Changes to a minibinder against a Cupin 2 conserved barrel domain protein

Target, a Cupin 2 conserved barrel domain protein from Pseudomonadota: MALQHAEPGEIVNLRPLGDRLKEAKTAALVKSECFEAVRLIVLAGVEIPPHKVPGNIMLHCLEGCISIRLTDSTITLSAGEWVYLAGNEIHSLKGIKDSSILLTILLGTR

Starting binder: SLLRQLRRILRELREELREELREVGARLVRYRARIERMPDGGYSITVTVIFRYRKRGRTRYERVILTVEASPYYKNMEELKGFIKEFIVMFFPR

Folding the sequences together gives this model.
Amino acid sequence: MALQHAEPGEIVNLRPLGDRLKEAKTAALVKSECFEAVRLIVLAGVEIPPHKVPGNIMLHCLEGCISIRLTDSTITLSAGEWVYLAGNEIHSLKGIKDSSILLTILLGTR
Amino acid sequence: SLLRQLRRILRELREELREELREVGARLVRYRARIERMPDGGYSITVTVIFRYRKRGRTRYERVILTVEASPYYKNMEELKGFIKEFIVMFFPR
Repeated sequence: MALQHAEPGEIVNLRPLGDRLKEAKTAALVKSECFEAVRLIVLAGVEIPPHKVPGNIMLHCLEGCISIRLTDSTITLSAGEWVYLAGNEIHSLKGIKDSSILLTILLGTR
Repeated sequence: SLLRQLRRILRELREELREELREVGARLVRYRARIERMPDGGYSITVTVIFRYRKRGRTRYERVILTVEASPYYKNMEELKGFIKEFIVMFFPR
């Protein structure tokens, strides 16, 4: 089942999921010509393996804590923190705590 | 072989994505899966999907590109296929 994407002007609730986080699944929130926004679920101990996309991405930790491994470094992203990654940069993620992340992916202009 | 297994799951992925698109009223326009050898000897997979759908009376085209290092999945090719599929399906219309 796919959730409905928000339309322009429609409010998206990004409050922490709290106790419901363990049952939550990653879901797309907004899809536009220029970007896509996703609530990404990364439970503690779960790894998202090395991958990349062409566009720049932005990660905003809404709750929990994740580590992000980059080519030359590893960073920790905690609740309330935000980071931007360049396009075509390989990265992997690992849940330090049960986490949800606002992931924004920039798409090419069309 | 490892390369043969990668090619098999990428062919399966194409058909699974075609079905997922059909279920949401969209159509697969292009599917390309490229396997490249990395400097460290592992494989890198780039999947490109172009699909189309109608929204508010207009035809829209979307392109999704994902590159994944395959080595974490050599023992479980279904998990690799699943990761790529889940990522790409996030971009499908609702």

All structures and binding effects described here were predicted by computation, and none was measured in an experiment.

The Glu69Arg + Phe91Glu form of the binder was predicted to grip the target less tightly than the starting design, which remained the reference. In binder strand 3, Arg69 kept the backbone hydrogen bond to target Pro50 but lost contact with target Ile90. In helix 2, Phe91 had rested against target Glu36 and Ile105. Glu91 gave up that packing and formed a salt bridge with target Lys31, while bringing its negative charge close to Glu36. Repulsion and lost packing may have outweighed the new bridge, although the two changes were not separated.

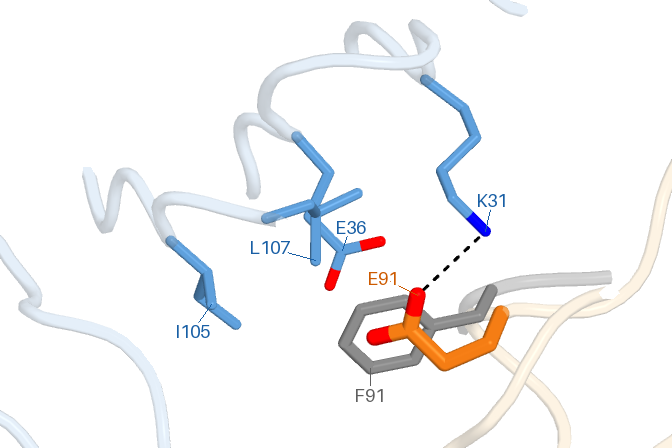
Phe91Glu, with the old side chain in gray, the new one in orange, and target Lys31, Glu36, Ile105 and Leu107 in blue. The close-ups each come from a single predicted structure, whose polar contacts are dashed; the text counts only contacts that most of the models share.

The modelled grip of the Arg63Tyr + Thr67Asp mutant loosened greatly. Both positions lay in binder strand 3, where Arg63 had sat near the like charge of target Arg110, and Thr67 had lain against target Lys52 with a hydrogen bond between their backbones. The mutant could not be placed reliably on the target, so there were no new contacts to interpret.

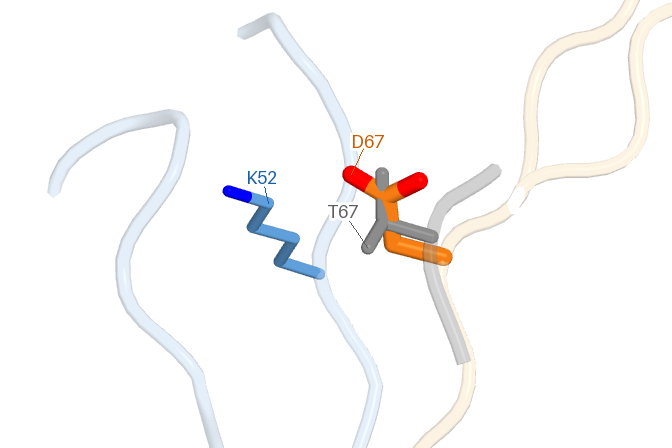
Thr67Asp beside target Lys52.

For Glu62Asn + Phe87Trp, the predicted strength of binding stayed about the same, and the reference was retained. In strand 3, Asn62 replaced the salt bridge to target Lys31 with a hydrogen bond and packing. In helix 2, the larger ring of Trp87 still met target Val53 and also reached target Leu103. The binder shifted, gaining contacts elsewhere, including a hydrogen bond from its Met90 to target His5, and losing others. These effects may have cancelled.

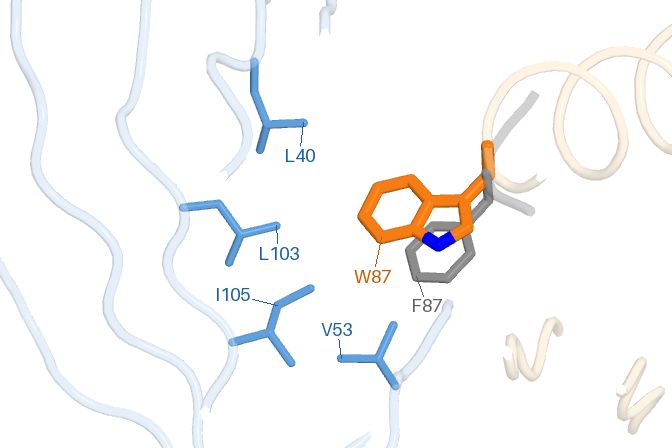
Phe87Trp among target Leu40, Val53, Leu103 and Ile105.

Against the reference, Ile65Met + Met90His was predicted to leave binding essentially unchanged, and it was not kept. Met65, in strand 3, covered target Pro54 as isoleucine had, suggesting that either nonpolar side chain could serve. In helix 2, His90 touched target Ala27 and Ala28, whereas methionine had touched target Val38.

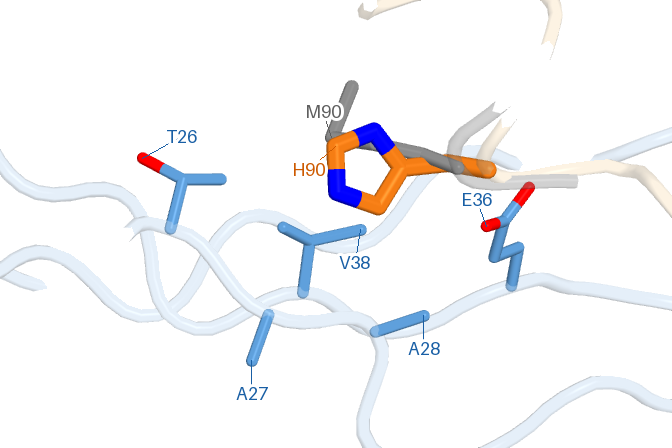
Met90His with target Thr26, Ala27, Ala28, Glu36 and Val38.

Model output for Arg60Lys indicated improved binding, and this mutant became the reference. Arg60, in strand 3, had formed a salt bridge with target Glu33, which the shorter, still positive lysine only grazed. Binder Glu69 also stopped packing against target Pro50, as did binder Tyr73 against target Pro49. The contacts did not explain the gain.

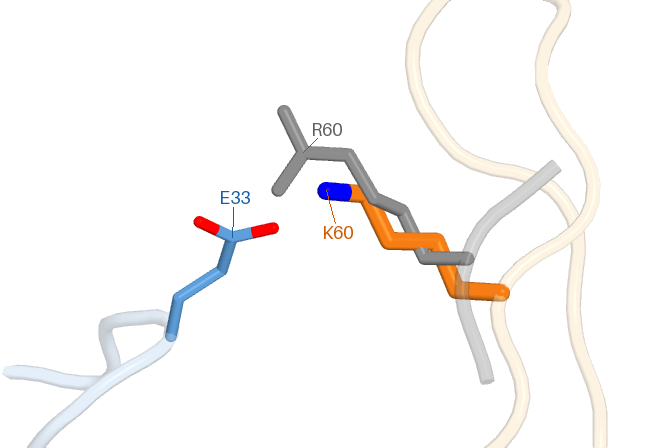
Arg60Lys beside target Glu33.

The Tyr53Gln form was computed to hold the target about as tightly as the new reference and was set aside. Tyr53, in binder strand 2, had made only glancing contact with target Lys31, and glutamine made no lasting contact. The aromatic ring therefore seemed to contribute little.

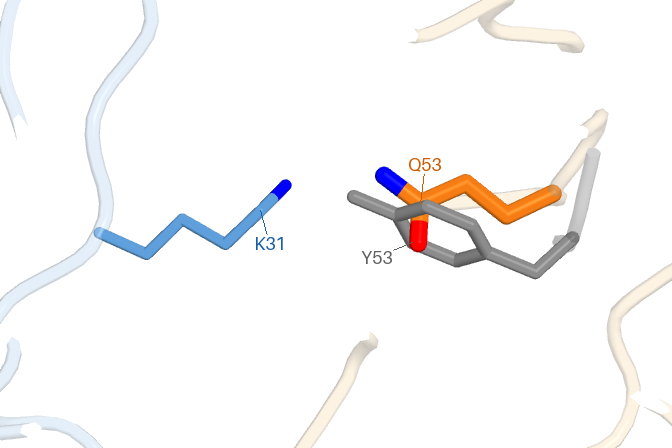
Tyr53Gln near target Lys31.

With Leu66Trp, the predicted grip on the target loosened sharply. Leu66, in strand 3, had sat against target His51, whereas the mutant yielded no dependable bound arrangement. The much bulkier indole may not have fitted where this strand ran close alongside the target.

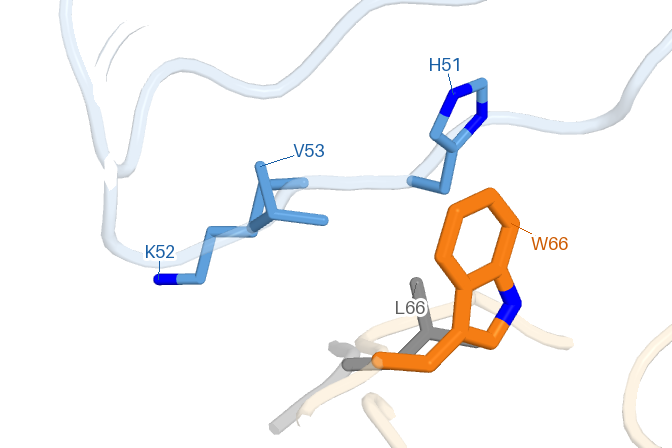
Leu66Trp with target His51, Lys52 and Val53.

For Glu69Asp + Arg94Ser, the computed strength of binding shrank considerably. Asp69 preserved the backbone hydrogen bond from strand 3 to target Pro50 but, being one carbon shorter, no longer reached target Ile90. At the binder's C-terminus, Arg94 had only brushed target Ala2 through His5, and serine still brushed most of that stretch. Elsewhere, binder Tyr73 regained contact with target Pro49, but binder Glu62 lost its salt bridge to target Lys31. The losses at Ile90 and Lys31 were plausible causes, though neither change was tested alone.

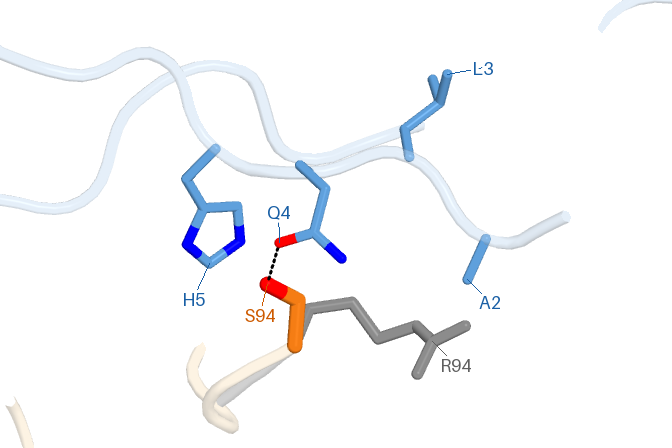
Arg94Ser alongside target Ala2, Leu3, Gln4 and His5.

Modelling of Thr67Asp alone indicated severely impaired binding. Like threonine, aspartate lay against target Lys52 and kept the backbone hydrogen bond, so the contacts offered no clear explanation. One possibility was that β-branched threonine supported strand 3 better than aspartate, a poor strand former that gained no salt bridge to the lysine. This change could by itself have accounted for the poor result of Arg63Tyr + Thr67Asp.

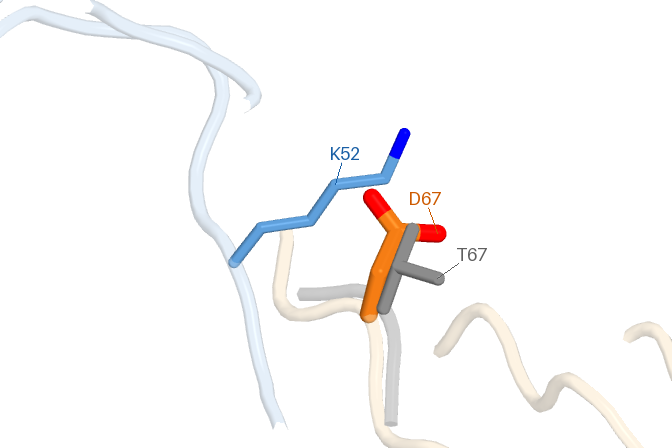
Thr67Asp next to target Lys52.

The Glu62Pro + Phe91Arg form was expected to grip the target far less tightly. Pro62 lost both the salt bridge and the packing with target Lys31, and proline, lacking a backbone amide hydrogen, may also have disturbed strand 3. In helix 2, Arg91 formed a salt bridge with target Glu36 but approached the positive Lys31 and no longer covered target Ile105 and Leu107. Either charge at binder position 91 thus met both a partner and a like charge, although the share of the loss due to arginine was unresolved.

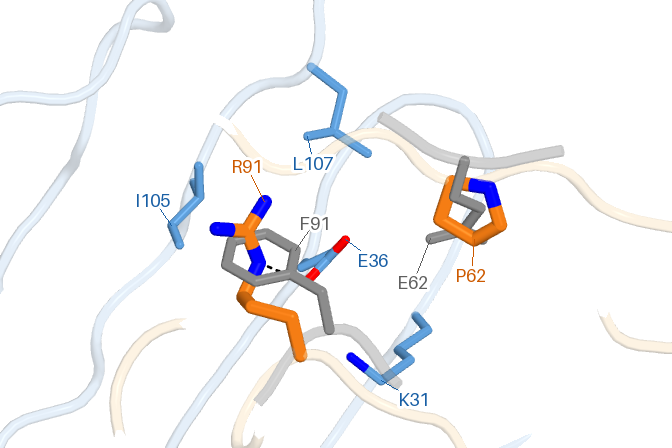
Glu62Pro + Phe91Arg with target Lys31, Glu36, Ile105 and Leu107.

The predicted grip of the Glu69Leu + Met90Leu mutant tightened, and both changes joined Arg60Lys in the reference. In strand 3, Leu69 lay against target Pro50 as well as Ile90, although the backbone hydrogen bond to Pro50 was lost. In helix 2, Leu90 retained contact with target Val38 and added target Thr26. The binder's loop residues Tyr73 and Tyr74 also settled against target Pro50 and Pro49, respectively. Broader nonpolar contact probably underlay the gain, which could be credited only to the pair.

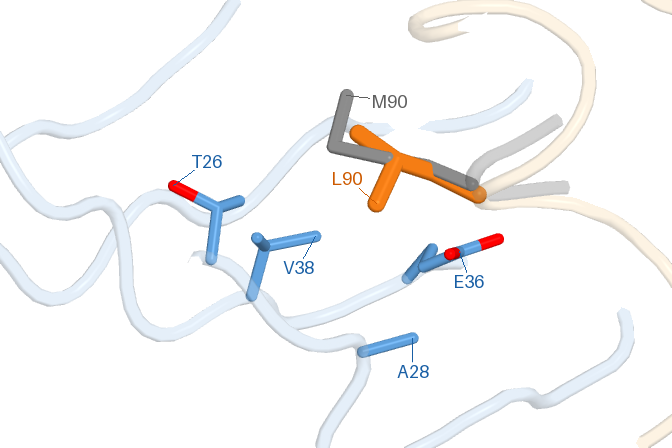
Met90Leu among target Thr26, Ala28, Glu36 and Val38.

For Glu62Asp, the modelled strength of binding persisted, and glutamate was retained. The shorter acid still bridged from strand 3 to target Lys31, suggesting that side-chain length mattered little here. Among the adjustments elsewhere, binder Leu69 recovered the backbone hydrogen bond to target Pro50, and binder Phe87 lost contact with target Ile105.

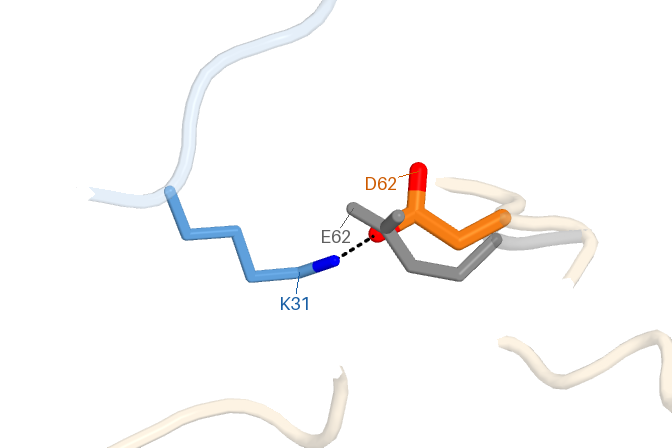
Glu62Asp beside target Lys31.

Relative to the reference, Glu62Asp + Phe91Ser was predicted to give a roughly equivalent binder and was not carried forward. Asp62 again paired with target Lys31. Ser91 kept the backbone hydrogen bond to that lysine and exchanged the ring's packing against target Glu36 and Ile105 for a hydrogen bond to Glu36. Since Glu62Asp alone had been neutral, the ring appeared dispensable, perhaps because a hydroxyl could engage Glu36 without repelling Lys31.

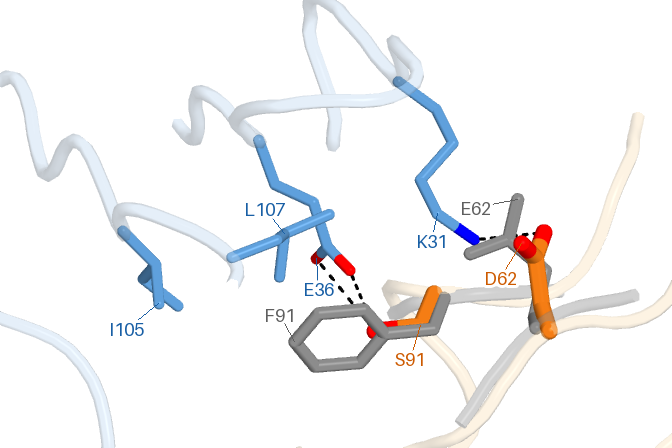
Glu62Asp + Phe91Ser with target Lys31, Glu36, Ile105 and Leu107.

The prediction for Thr67Leu + Leu90Arg was greatly impaired binding. Thr67 had joined strand 3 to target Lys52, and Leu90 had packed helix 2 against target Thr26 and Val38. No trustworthy complex emerged for the mutant. The loss of threonine, a long charged side chain on a largely nonpolar patch, or both might have been responsible.

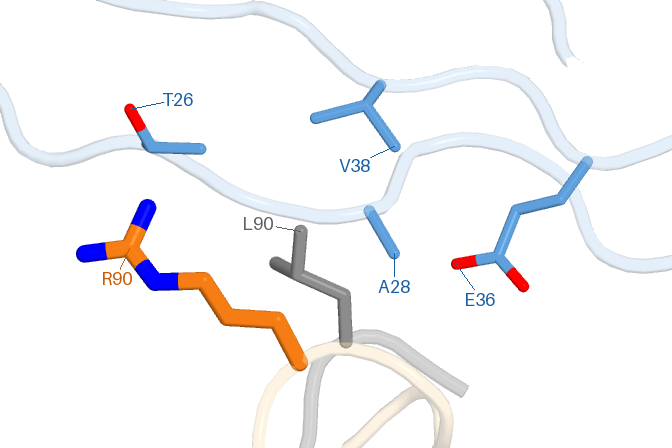
Leu90Arg, overlaid on the earlier design's bound position, with target Thr26, Ala28, Glu36 and Val38.

The Val64Ala form was predicted to grip the target about as tightly as the reference, which stayed in place. Although this position belonged to strand 3, neither valine nor alanine engaged the target consistently, which probably explained why trimming the side chain had little effect.

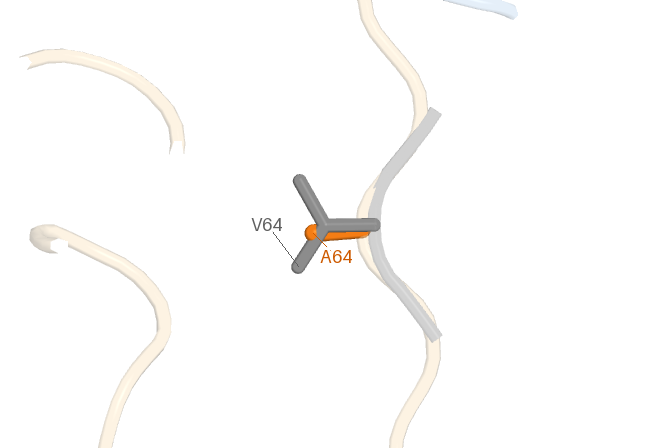
Val64Ala, with no target residue near enough to be shown.

The computed grip of Tyr74Leu + Phe91His neither tightened nor loosened appreciably, and the changes were not adopted. In the binder's loop, Leu74 lost the contact that tyrosine had made with target Pro49. In helix 2, His91 left target Ile105 but kept the backbone hydrogen bond to target Lys31, stayed against target Glu36 and added a hydrogen bond to it. As with serine, a polar, largely uncharged side chain seemed acceptable here.

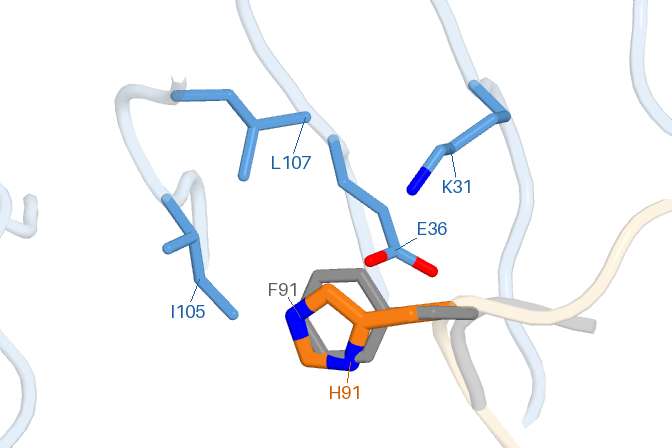
Phe91His among target Lys31, Glu36, Ile105 and Leu107.

The best design overall carried Arg60Lys + Glu69Leu + Met90Leu and was predicted to bind far better than the starting design. Its interface was modelled with confidence, and in this complex binder Lys60 did form a salt bridge with target Glu33.

Final binder: SLLRQLRRILRELREELREELREVGARLVRYRARIERMPDGGYSITVTVIFRYRKRGRTKYERVILTVLASPYYKNMEELKGFIKEFIVLFFPR

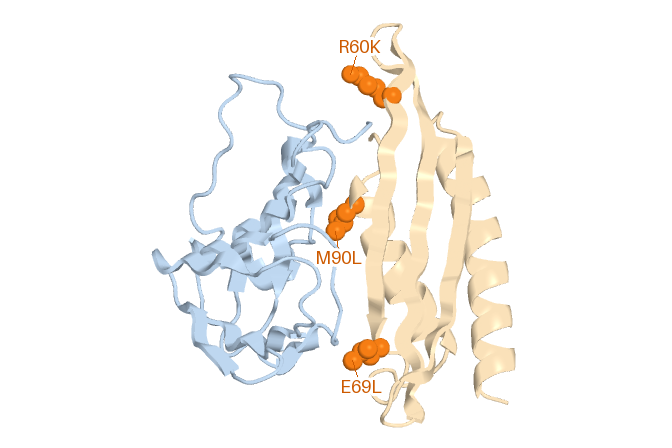
The final complex, with the target in pale blue, the binder in pale orange and the side chains changed by Arg60Lys + Glu69Leu + Met90Leu as orange spheres.

Taken together, the predictions favored a binder that laid strand 3 along target Pro50 to Pro54. On the binder, this meant a nonpolar residue at 65, leucine at 66 against target His51, and threonine at 67 paired by its backbone with target Lys52. Leucines at binder positions 69 and 90 were favored as a pair, the former covering target Pro50 and Ile90 and the latter target Thr26 and Val38. Helix 2 added aromatic packing through Phe83, never varied, on target Ile48, Pro49 and His51, and through Phe87 on target Val53 and Ile105. Lysine was preferred to arginine at binder position 60, while position 62 accepted either acid, or asparagine in one double mutant, opposite target Lys31. Binder position 91 accommodated phenylalanine, serine or histidine.

The predictions argued most directly against tryptophan at binder position 66 and aspartate at 67. With less certainty, because the evidence came from paired changes, they also disfavored proline at 62, aspartate or arginine at 69, arginine at 90, and either charge at 91, within reach of both target Lys31 and Glu36.